Side-chain edits in an antibody Fv directed at a Streptomyces Rid family hydrolase

The binder, an antibody Fv, covered a largely helical face of a Rid family hydrolase from Streptomyces, together with neighbouring loops. This surface mixed nonpolar side chains with acidic ones. All structures and binding changes described here were computed, and none was observed experimentally.

Target sequence: MAADRRRPAGTHAPPVTVRGWDLPACRRGDLAGQVAQALRNAAVGLAGAGASFADVLRLTFYVTQWSPEKIGDFMAGVEAVAEEIGLGIPMPPASLIGVDCLFEPDVLVEVEATAMVD

Starting Fv: VH: QVQLVQSGAEVKKPGSSVKVSCKASGGTFSYSAISWVRQAPGQGLEWMGGIYRLFGIINYAQKFQGRVTITADESTSTAYMELSSLRSEDTAVYYCAREGRSYTDGRIRYTFGLAIWGQGTTVTVSS VL: QSALTQPASVSASPGQSITISCTGTSSDVRYLLFVSWYQQHPGKAPKLLIFDVSKRASGVSHRFSGSKSGNTASLTISGLQAEDEADYYCSSSTVGYPYVFGTGTKVTVL

Predicted starting complex, target first:
């Protein structure tokens, strides 16, 4: 019978990285809706890895055709889902990066979340 | 409707510090940025700094860099501005103000522009 | 600090229209991305009139309008009324850049 042993102090599992984006047909042209759904999908991925947004060390948002006037819709999307997924204030260290396009033409945002599972 | 309620007037000596509070009443700050703006007697509006709590970003006007500290307490929906090394020219009314959050076509939208203002806090610096 | 330049004062008779300019320097062209306008009566906190260059804040009369051309934003007050006598400030901001207020304009209704 193998001993059941927690990880020693000073070591940790490799970080996990999950990604989330929205299915394009549902929220075409809706940045706020796609941000909310991308974060929900990332939360599902985190849960599948035994983590939550409380474990997230870094967020990266890739937004197509970024311009400053889009920040309000981005924030609205985060607000719509933050309580549901346990995303706090401030967010974990985050980058928002403008890109030309993403995997699907109608996808406006992709989120990457890197978490450390204890 | 949210209101911003500031702490009361203060009289300070040169070289001391002042800390002004700004509490959201009837709601929260939401994700809107909070700015601090002062107005010396007979003078225009002067932006001191602001905080975007969601992003963990704090910006200070160059003029106040090193003397001003802006913080927020999420549990009480209260923001603070502390100004140190006070001088007589710091005599002013100090305002907190929140950026816009509106509904457009049934959607929340955060906008630039200071939509909600506190009542102001008079700080007098005299020897 | 960098400022947006406004005329110090403007006056007109009731019923007339006035325009207040708000001009950035060439080094500050980025400060006109999201222009807002504020009205301030004596002893009162400023009141937001216009945001995002031309959008009217809730409850603000249609007599107030905003526009931008090049490095200059403008506030127009049509049908000037006695209660329009106040100080007016423009400002600009984005995430990651400081707010900049204009130098202020006193409007006098003759």
């Amino acid at each position: 019978m193998a001993a059941d042993r927690r990880r020693p102090a000073g070591t940790h599992a490799p970080p996990v990285t999950v990604r989330g984006w929205d299915l394009p047909a549902c929220r075409r042209g809706d940045l706020a809706g796609q941000v909310a759904q991308a974060l929900r999908n990332a939360a599902v991925g985190l849960a599948g890895a035994g983590a939550s947004f409380a474990d997230v060390l870094r967020l990266t948002f890739y937004v197509t055709q970024w311009s400053p006037e889009k920040i309000g819709d981005f924030m609205a999307g985060v607000e719509a889902v933050a309580e549901e997924i346990g995303l706090g204030i401030p967010m974990p260290p985050a980058s928002l990066i403008g890109v030309d396009c993403l995997f699907e033409p109608d996808v406006l945002v992709e989120v990457e979340a890197t978490a450390m599972v204890d | 409707q949210v209101q911003l309620v500031q702490s009361g007037a203060e009289v300070k000596k040169p070289g001391s510090s002042v800390k002004v509070s700004c509490k959201a009443s009837g709601g929260t700050f939401s994700y809107s940025a909070i700015s601090w703006v002062r107005q010396a007697p007979g003078q225009g509006l002067e932006w001191m700094g602001g905080i975007y709590r969601l992003f963990g970003i704090i910006n200070y006007a160059q003029k106040f860099q090193g003397r001003v500290t802006i913080t927020a307490d999420e549990s009480t929906s209260t923001a603070y501005m502390e100004l140190s090394s006070l001088r007589s020219e710091d005599t002013a009314v100090y305002y907190c103000a929140r950026e816009g959050r509106s509904y457009t076509d049934g959607r929340i939208r955060y906008t630039f522009g200071l939509a909600i203002w506190g009542q102001g806090t008079t700080v007098t610096v005299s020897s | 600090q960098s400022a947006l330049t406004q005329p110090a004062s403007v006056s007109a008779s009731p019923g007339q229209s006035i325009t207040i300019s708000c001009t950035g320097t060439s080094s500050d062209v980025r400060y006109l991305l999201f222009v807002s306008w504020y009205q301030q009566h004596p002893g009162k906190a400023p009141k937001l009139l216009i945001f995002d260059v031309s959008k009217r804040a809730s409850g603000v009369s249609h007599r107030f309008s905003g526009s931008k051309s090049g490095n200059t934003a403008s506030l127009t007050i049509s049908g000037l009324q006695a209660e329009d006598e106040a100080d007016y400030y423009c400002s600009s901001s984005t995430v990651g850049y400081p707010y900049v207020f204009g130098t202020g304009t006193k409007v006098t209704v003759l």

Binder residues carry the prefix H: (heavy chain) or L: (light chain), and unprefixed residues belong to the target. Numbering is sequential along each chain and follows no antibody scheme. Each mutant was built on and compared with the baseline, the best design up to that point.

The first mutant was H:Y31F + H:Y110F + H:F112I. H:Tyr31 in CDR-H1 had rested against Val78, Glu79 and Ile89. In CDR-H3, H:Tyr110 had covered Gly72, Met75, Ala76 and Glu79, hydrogen-bonding to the last, and H:Phe112 had touched Ile71. The predicted binding outcome was a loss. No reliable pose emerged, so the cost could not be divided between the missing hydroxyls and the missing ring.

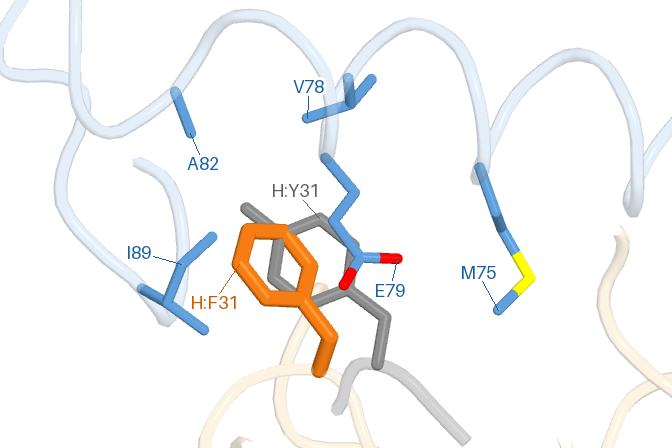
H:Y31F near Met75, Val78, Glu79, Ala82 and Ile89, with the old side chain gray, the new one orange and target residues blue. Each close-up shows one of several predicted models, with close polar atoms joined by dashes; the discussion ignores those that don't recur across predictions.

H:R53S + H:Y110K + H:F112M replaced the same CDR-H3 aromatics along with H:Arg53 of CDR-H2, which had only grazed Ile89 and Pro90. The modelled complex formed far less readily, and its geometry was uncertain. Flexible chains may have substituted poorly for rings on the helix, but no edit was isolated.

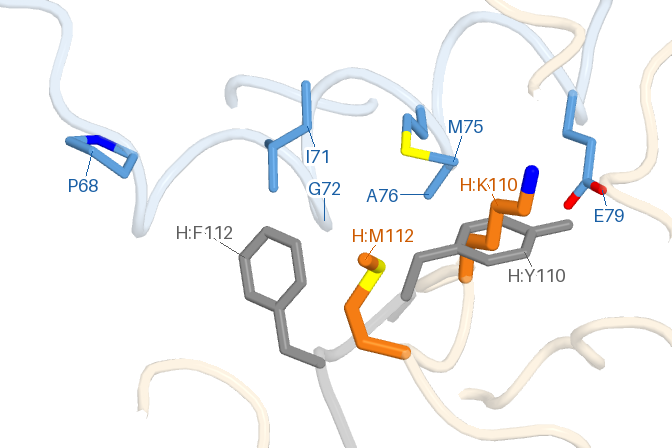
H:Y110K and H:F112M with Pro68, Ile71, Gly72, Met75, Ala76 and Glu79.

H:R101L removed a CDR-H3 arginine that had formed a salt bridge with Glu79. This form of the binder was predicted to grip the target much less tightly. It could not be placed with confidence. Leucine cannot pair with a carboxylate, and the starting interface apparently depended on that pairing.

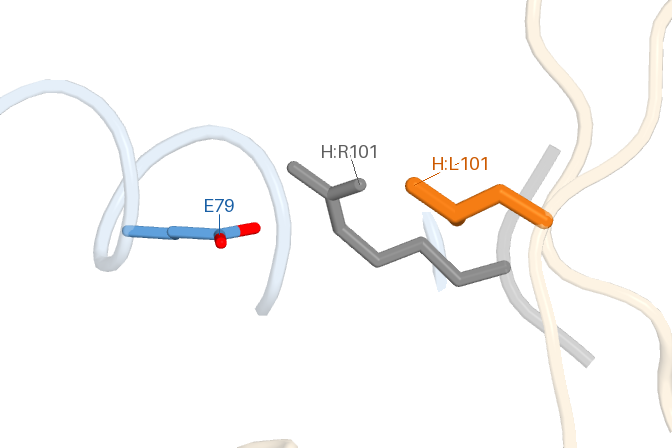
H:R101L and Glu79, with the mutant laid onto the baseline pose.

In H:S32Q + H:I108K + H:Y110N, the original serine had brushed Met75, the isoleucine had lain against Ala76, and the tyrosine had spanned the helix from Gly72 to Glu79. Swapped into the baseline, these edits boosted predicted binding, and all were carried forward. H:Gln32 made no lasting contact, H:Lys108 lay against Glu79, and H:Asn110 touched Met75. Elsewhere, H:Arg107 reached Ala32, H:Arg109 reached Ala76 and H:Phe112 reached Met75, while H:Tyr31 left Val78, H:Glu74 left Ile89 and L:Phe34 left Pro68. A smaller residue at H:110 may have let CDR-H3 settle differently, and lysine suited the acidic surroundings, though neither was tested alone.

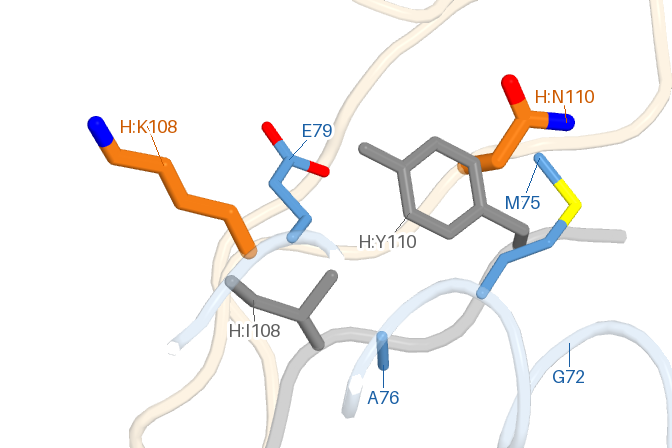
H:Y110N and H:I108K with Gly72, Met75, Ala76 and Glu79.

Next came H:Y31F + H:R107Q + H:K108S. H:Tyr31 had contacted Glu79, Ala82 and Ile89, H:Arg107 had paired with Asp30 and leaned on Ala32, and H:Lys108 had met Glu79. Against the new baseline, the computed result was a loss. H:Phe31 kept Glu79 and Ile89 but not Ala82, while H:Gln107 and H:Ser108 only skimmed the surface. Thinner packing and less positive charge beside an acidic patch were both possible causes.

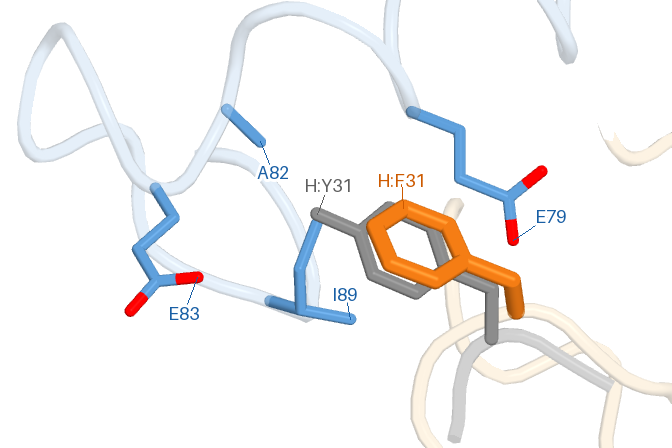
H:Y31F with Glu79, Ala82, Glu83 and Ile89.

H:R109K + H:F112L + L:F34R involved both chains. H:Arg109 had formed a salt bridge with Asp73 and touched Ala76, H:Phe112 had covered Ile71, Gly72 and Met75, and L:Phe34 in CDR-L1 had packed against Ile71. With these edits, the complex was predicted to form far less readily, and no dependable pose was found. Two rings had been removed from the nonpolar patch around Ile71, one in favor of a charge. Lysine may also have been an imperfect substitute for arginine at Asp73.

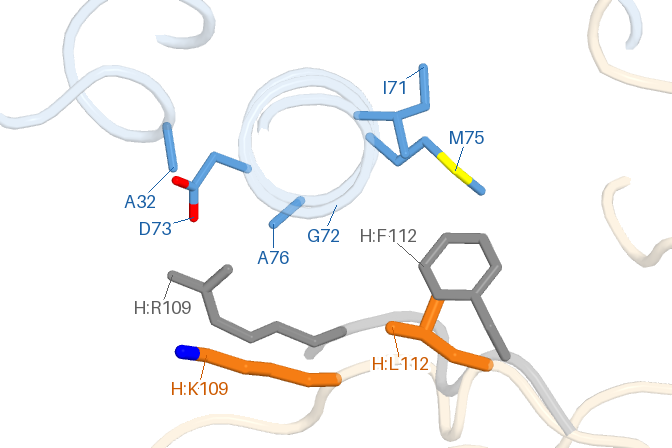
H:R109K and H:F112L, laid onto the baseline pose, with Ala32, Ile71, Gly72, Asp73, Met75 and Ala76.

H:R101L was then tried in the current baseline, where H:Arg101 still formed its salt bridge with Glu79. This time the leucine form gripped the target more tightly in the model, and it became the baseline. H:Leu101 had no persistent target contact, but H:Phe29 in CDR-H1 now packed against Ala82, Glu83 and Ile89. The same edit had thus gone opposite ways in two backgrounds. Possibly the remodelled CDR-H3, with H:Lys108 near Glu79, had made the arginine dispensable.

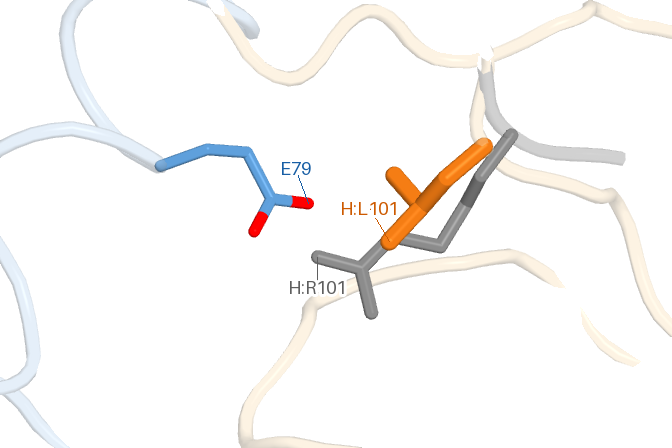
H:R101L shown with Glu79.

In H:S30G + H:F55Y + H:Y103E, the serine had hydrogen-bonded to Glu79, the CDR-H2 phenylalanine had touched Met91 and Ala94, and the tyrosine had made no stable contact. Introduced together, the edits improved predicted binding and were kept. The pose shifted, and H:Tyr55 packed against Met75, Val78, Glu79 and Met91, with hydrogen bonds to Glu79 and the backbone of Met75. H:Tyr52 also reached Met75, whereas H:Phe29 lost its recent contacts. Neither H:Gly30 nor H:Glu103 engaged the target steadily. A ring bearing a hydroxyl suited this partly polar site and was the likeliest contributor, although the other edits could have aided the shift.

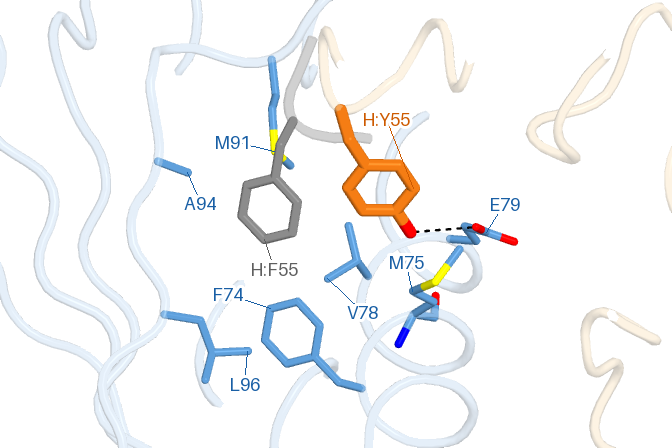
H:F55Y with Phe74, Met75, Val78, Glu79, Met91, Ala94 and Leu96.

H:R53P + H:R107K + H:R109S replaced three arginines. H:Arg53 had lightly touched Ile89 and Pro90, H:Arg107 had engaged Asp30 and Ala32, and H:Arg109 had paired with Asp73. The predicted outcome for binding was a large loss, with no trustworthy pose. Serine could not maintain the salt bridge to Asp73, and proline may have distorted the backbone next to H:Leu54.

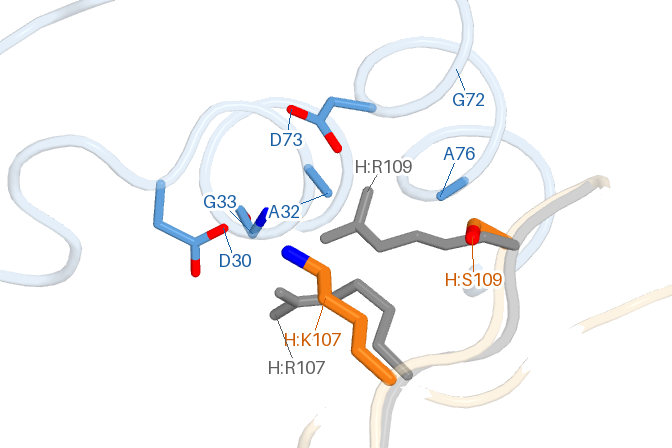
H:R107K and H:R109S, laid onto the baseline pose, with Asp30, Ala32, Gly33, Gly72, Asp73 and Ala76.

H:R53K + H:L54W + H:R109T altered two of those arginines again, plus H:Leu54, which had packed against Ala82 and shared a backbone-to-backbone hydrogen bond with Met91. The computed complex formed much less readily and had no well-defined arrangement. Tryptophan may have been too bulky for that close approach, and threonine left Asp73 without its charged partner.

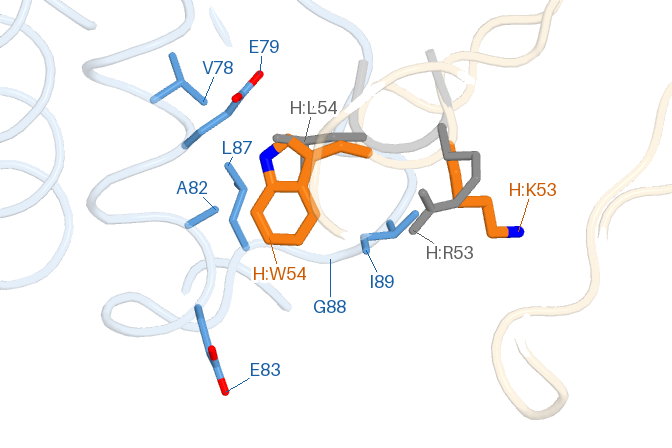
H:L54W and H:R53K, laid onto the baseline pose, with Val78, Glu79, Ala82, Glu83, Leu87, Gly88 and Ile89.

H:R107S alone removed the side chain that had paired with Asp30 and rested on Ala32. The serine form was expected to grip the target about as tightly, and the baseline was retained. H:Ser107 made no consistent contact, while H:Arg109 gained one with Ala76. The Asp30 salt bridge therefore seemed to add little here, or its loss was offset by the new packing.

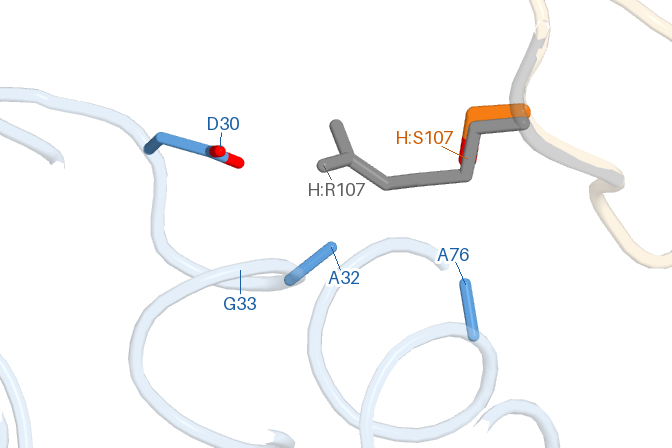
H:R107S with Asp30, Ala32, Gly33 and Ala76.

H:Y31V + H:R53E + H:R109H changed the ring over Glu79, Ala82 and Ile89, the arginine bordering Ile89 and Pro90, and the partner of Asp73. Placed in the baseline, these edits severely impaired modelled binding, and the pose was unresolved. Valine offered less surface, glutamate brought negative charge toward an acidic face, and histidine is shorter than arginine and mostly neutral. Any of these could have contributed.

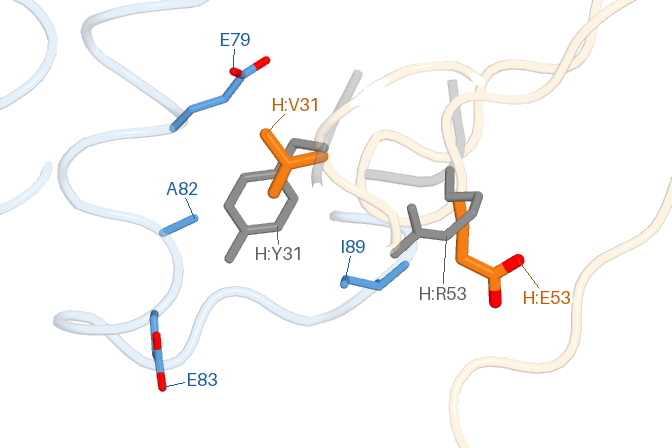
H:Y31V and H:R53E, laid onto the baseline pose, with Glu79, Ala82, Glu83 and Ile89.

In H:Y52D + H:Y55L + H:R109L, both tyrosines had packed against Met75, H:Tyr55 had also contacted Val78, Glu79 and Met91 and supplied hydrogen bonds, and H:Arg109 had paired with Asp73. Relative to the baseline, the predicted outcome was a large loss. The binder adopted a different pose, with H:Asp52 on Ala94, H:Leu55 against Phe61, Phe74, Ala94 and Ser95, and H:Leu109 on Tyr62. These contacts apparently did not make up for the lost hold on the helix.

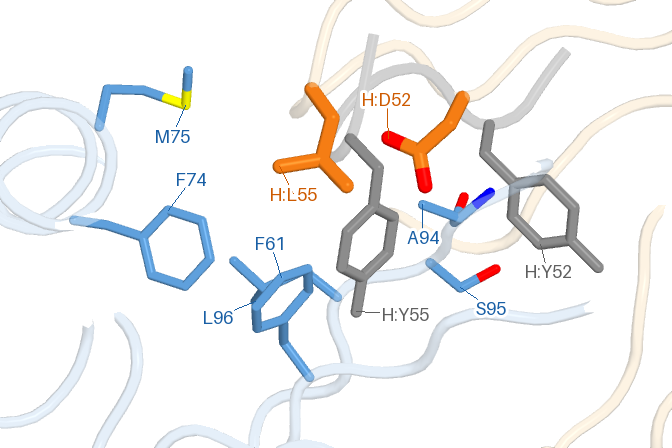
H:Y55L and H:Y52D, with the old binder laid onto the new pose, beside Phe61, Phe74, Met75, Ala94, Ser95 and Leu96.

H:K108L replaced a lysine that by then only brushed Ala76. The complex was predicted to form about as readily, and the edit was not kept. Leucine made the same marginal contact, suggesting that this position had become peripheral.

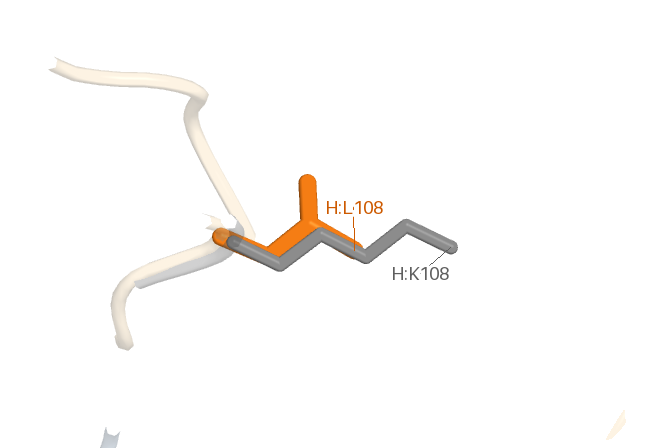
H:K108L, with no target residue close enough to be drawn.

The best design carried H:S30G + H:S32Q + H:F55Y + H:R101L + H:Y103E + H:I108K + H:Y110N. It was predicted to bind far better than the starting Fv, with a confidently modelled interface.

Final Fv: VH: QVQLVQSGAEVKKPGSSVKVSCKASGGTFGYQAISWVRQAPGQGLEWMGGIYRLYGIINYAQKFQGRVTITADESTSTAYMELSSLRSEDTAVYYCAREGLSETDGRKRNTFGLAIWGQGTTVTVSS VL: QSALTQPASVSASPGQSITISCTGTSSDVRYLLFVSWYQQHPGKAPKLLIFDVSKRASGVSHRFSGSKSGNTASLTISGLQAEDEADYYCSSSTVGYPYVFGTGTKVTVL

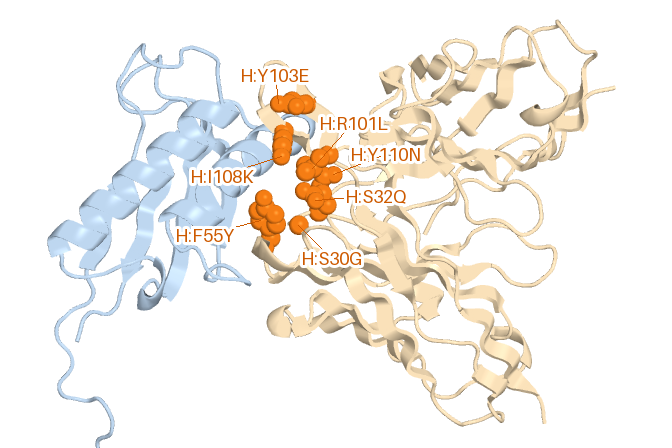
The whole final complex, with the target pale blue, the binder pale orange and side chains differing from the start as orange spheres.

Overall, the predictions favored aromatic and aliphatic cover along the helix from Pro68 to Ala82, with polar partners for its acidic residues. Tyrosine at H:55 combined packing with hydrogen bonds at Met75 and Glu79, and H:Tyr52 added cover on Met75. H:Phe112, L:Phe34 and L:Val95 shared the patch formed by Ile71, Gly72 and Met75, while L:Leu33 met Pro68 and Glu69. Toward the other end, H:Tyr31 covered Glu79, Ala82 and Ile89, and H:Leu54 touched Ala82 and bonded to the Met91 backbone. Arginine at H:109 suited Asp73, whereas H:107 tolerated serine and H:108 tolerated leucine.

The predictions argued against replacing H:Tyr31, H:Arg53, H:Arg109 or H:Phe112, enlarging H:Leu54, or removing the rings around Ile71 and Met75, although all of that evidence came from combined edits. They favored leucine at H:101 only after the neighbouring residues had changed, so the value of a salt bridge on this surface had to be judged in its current background.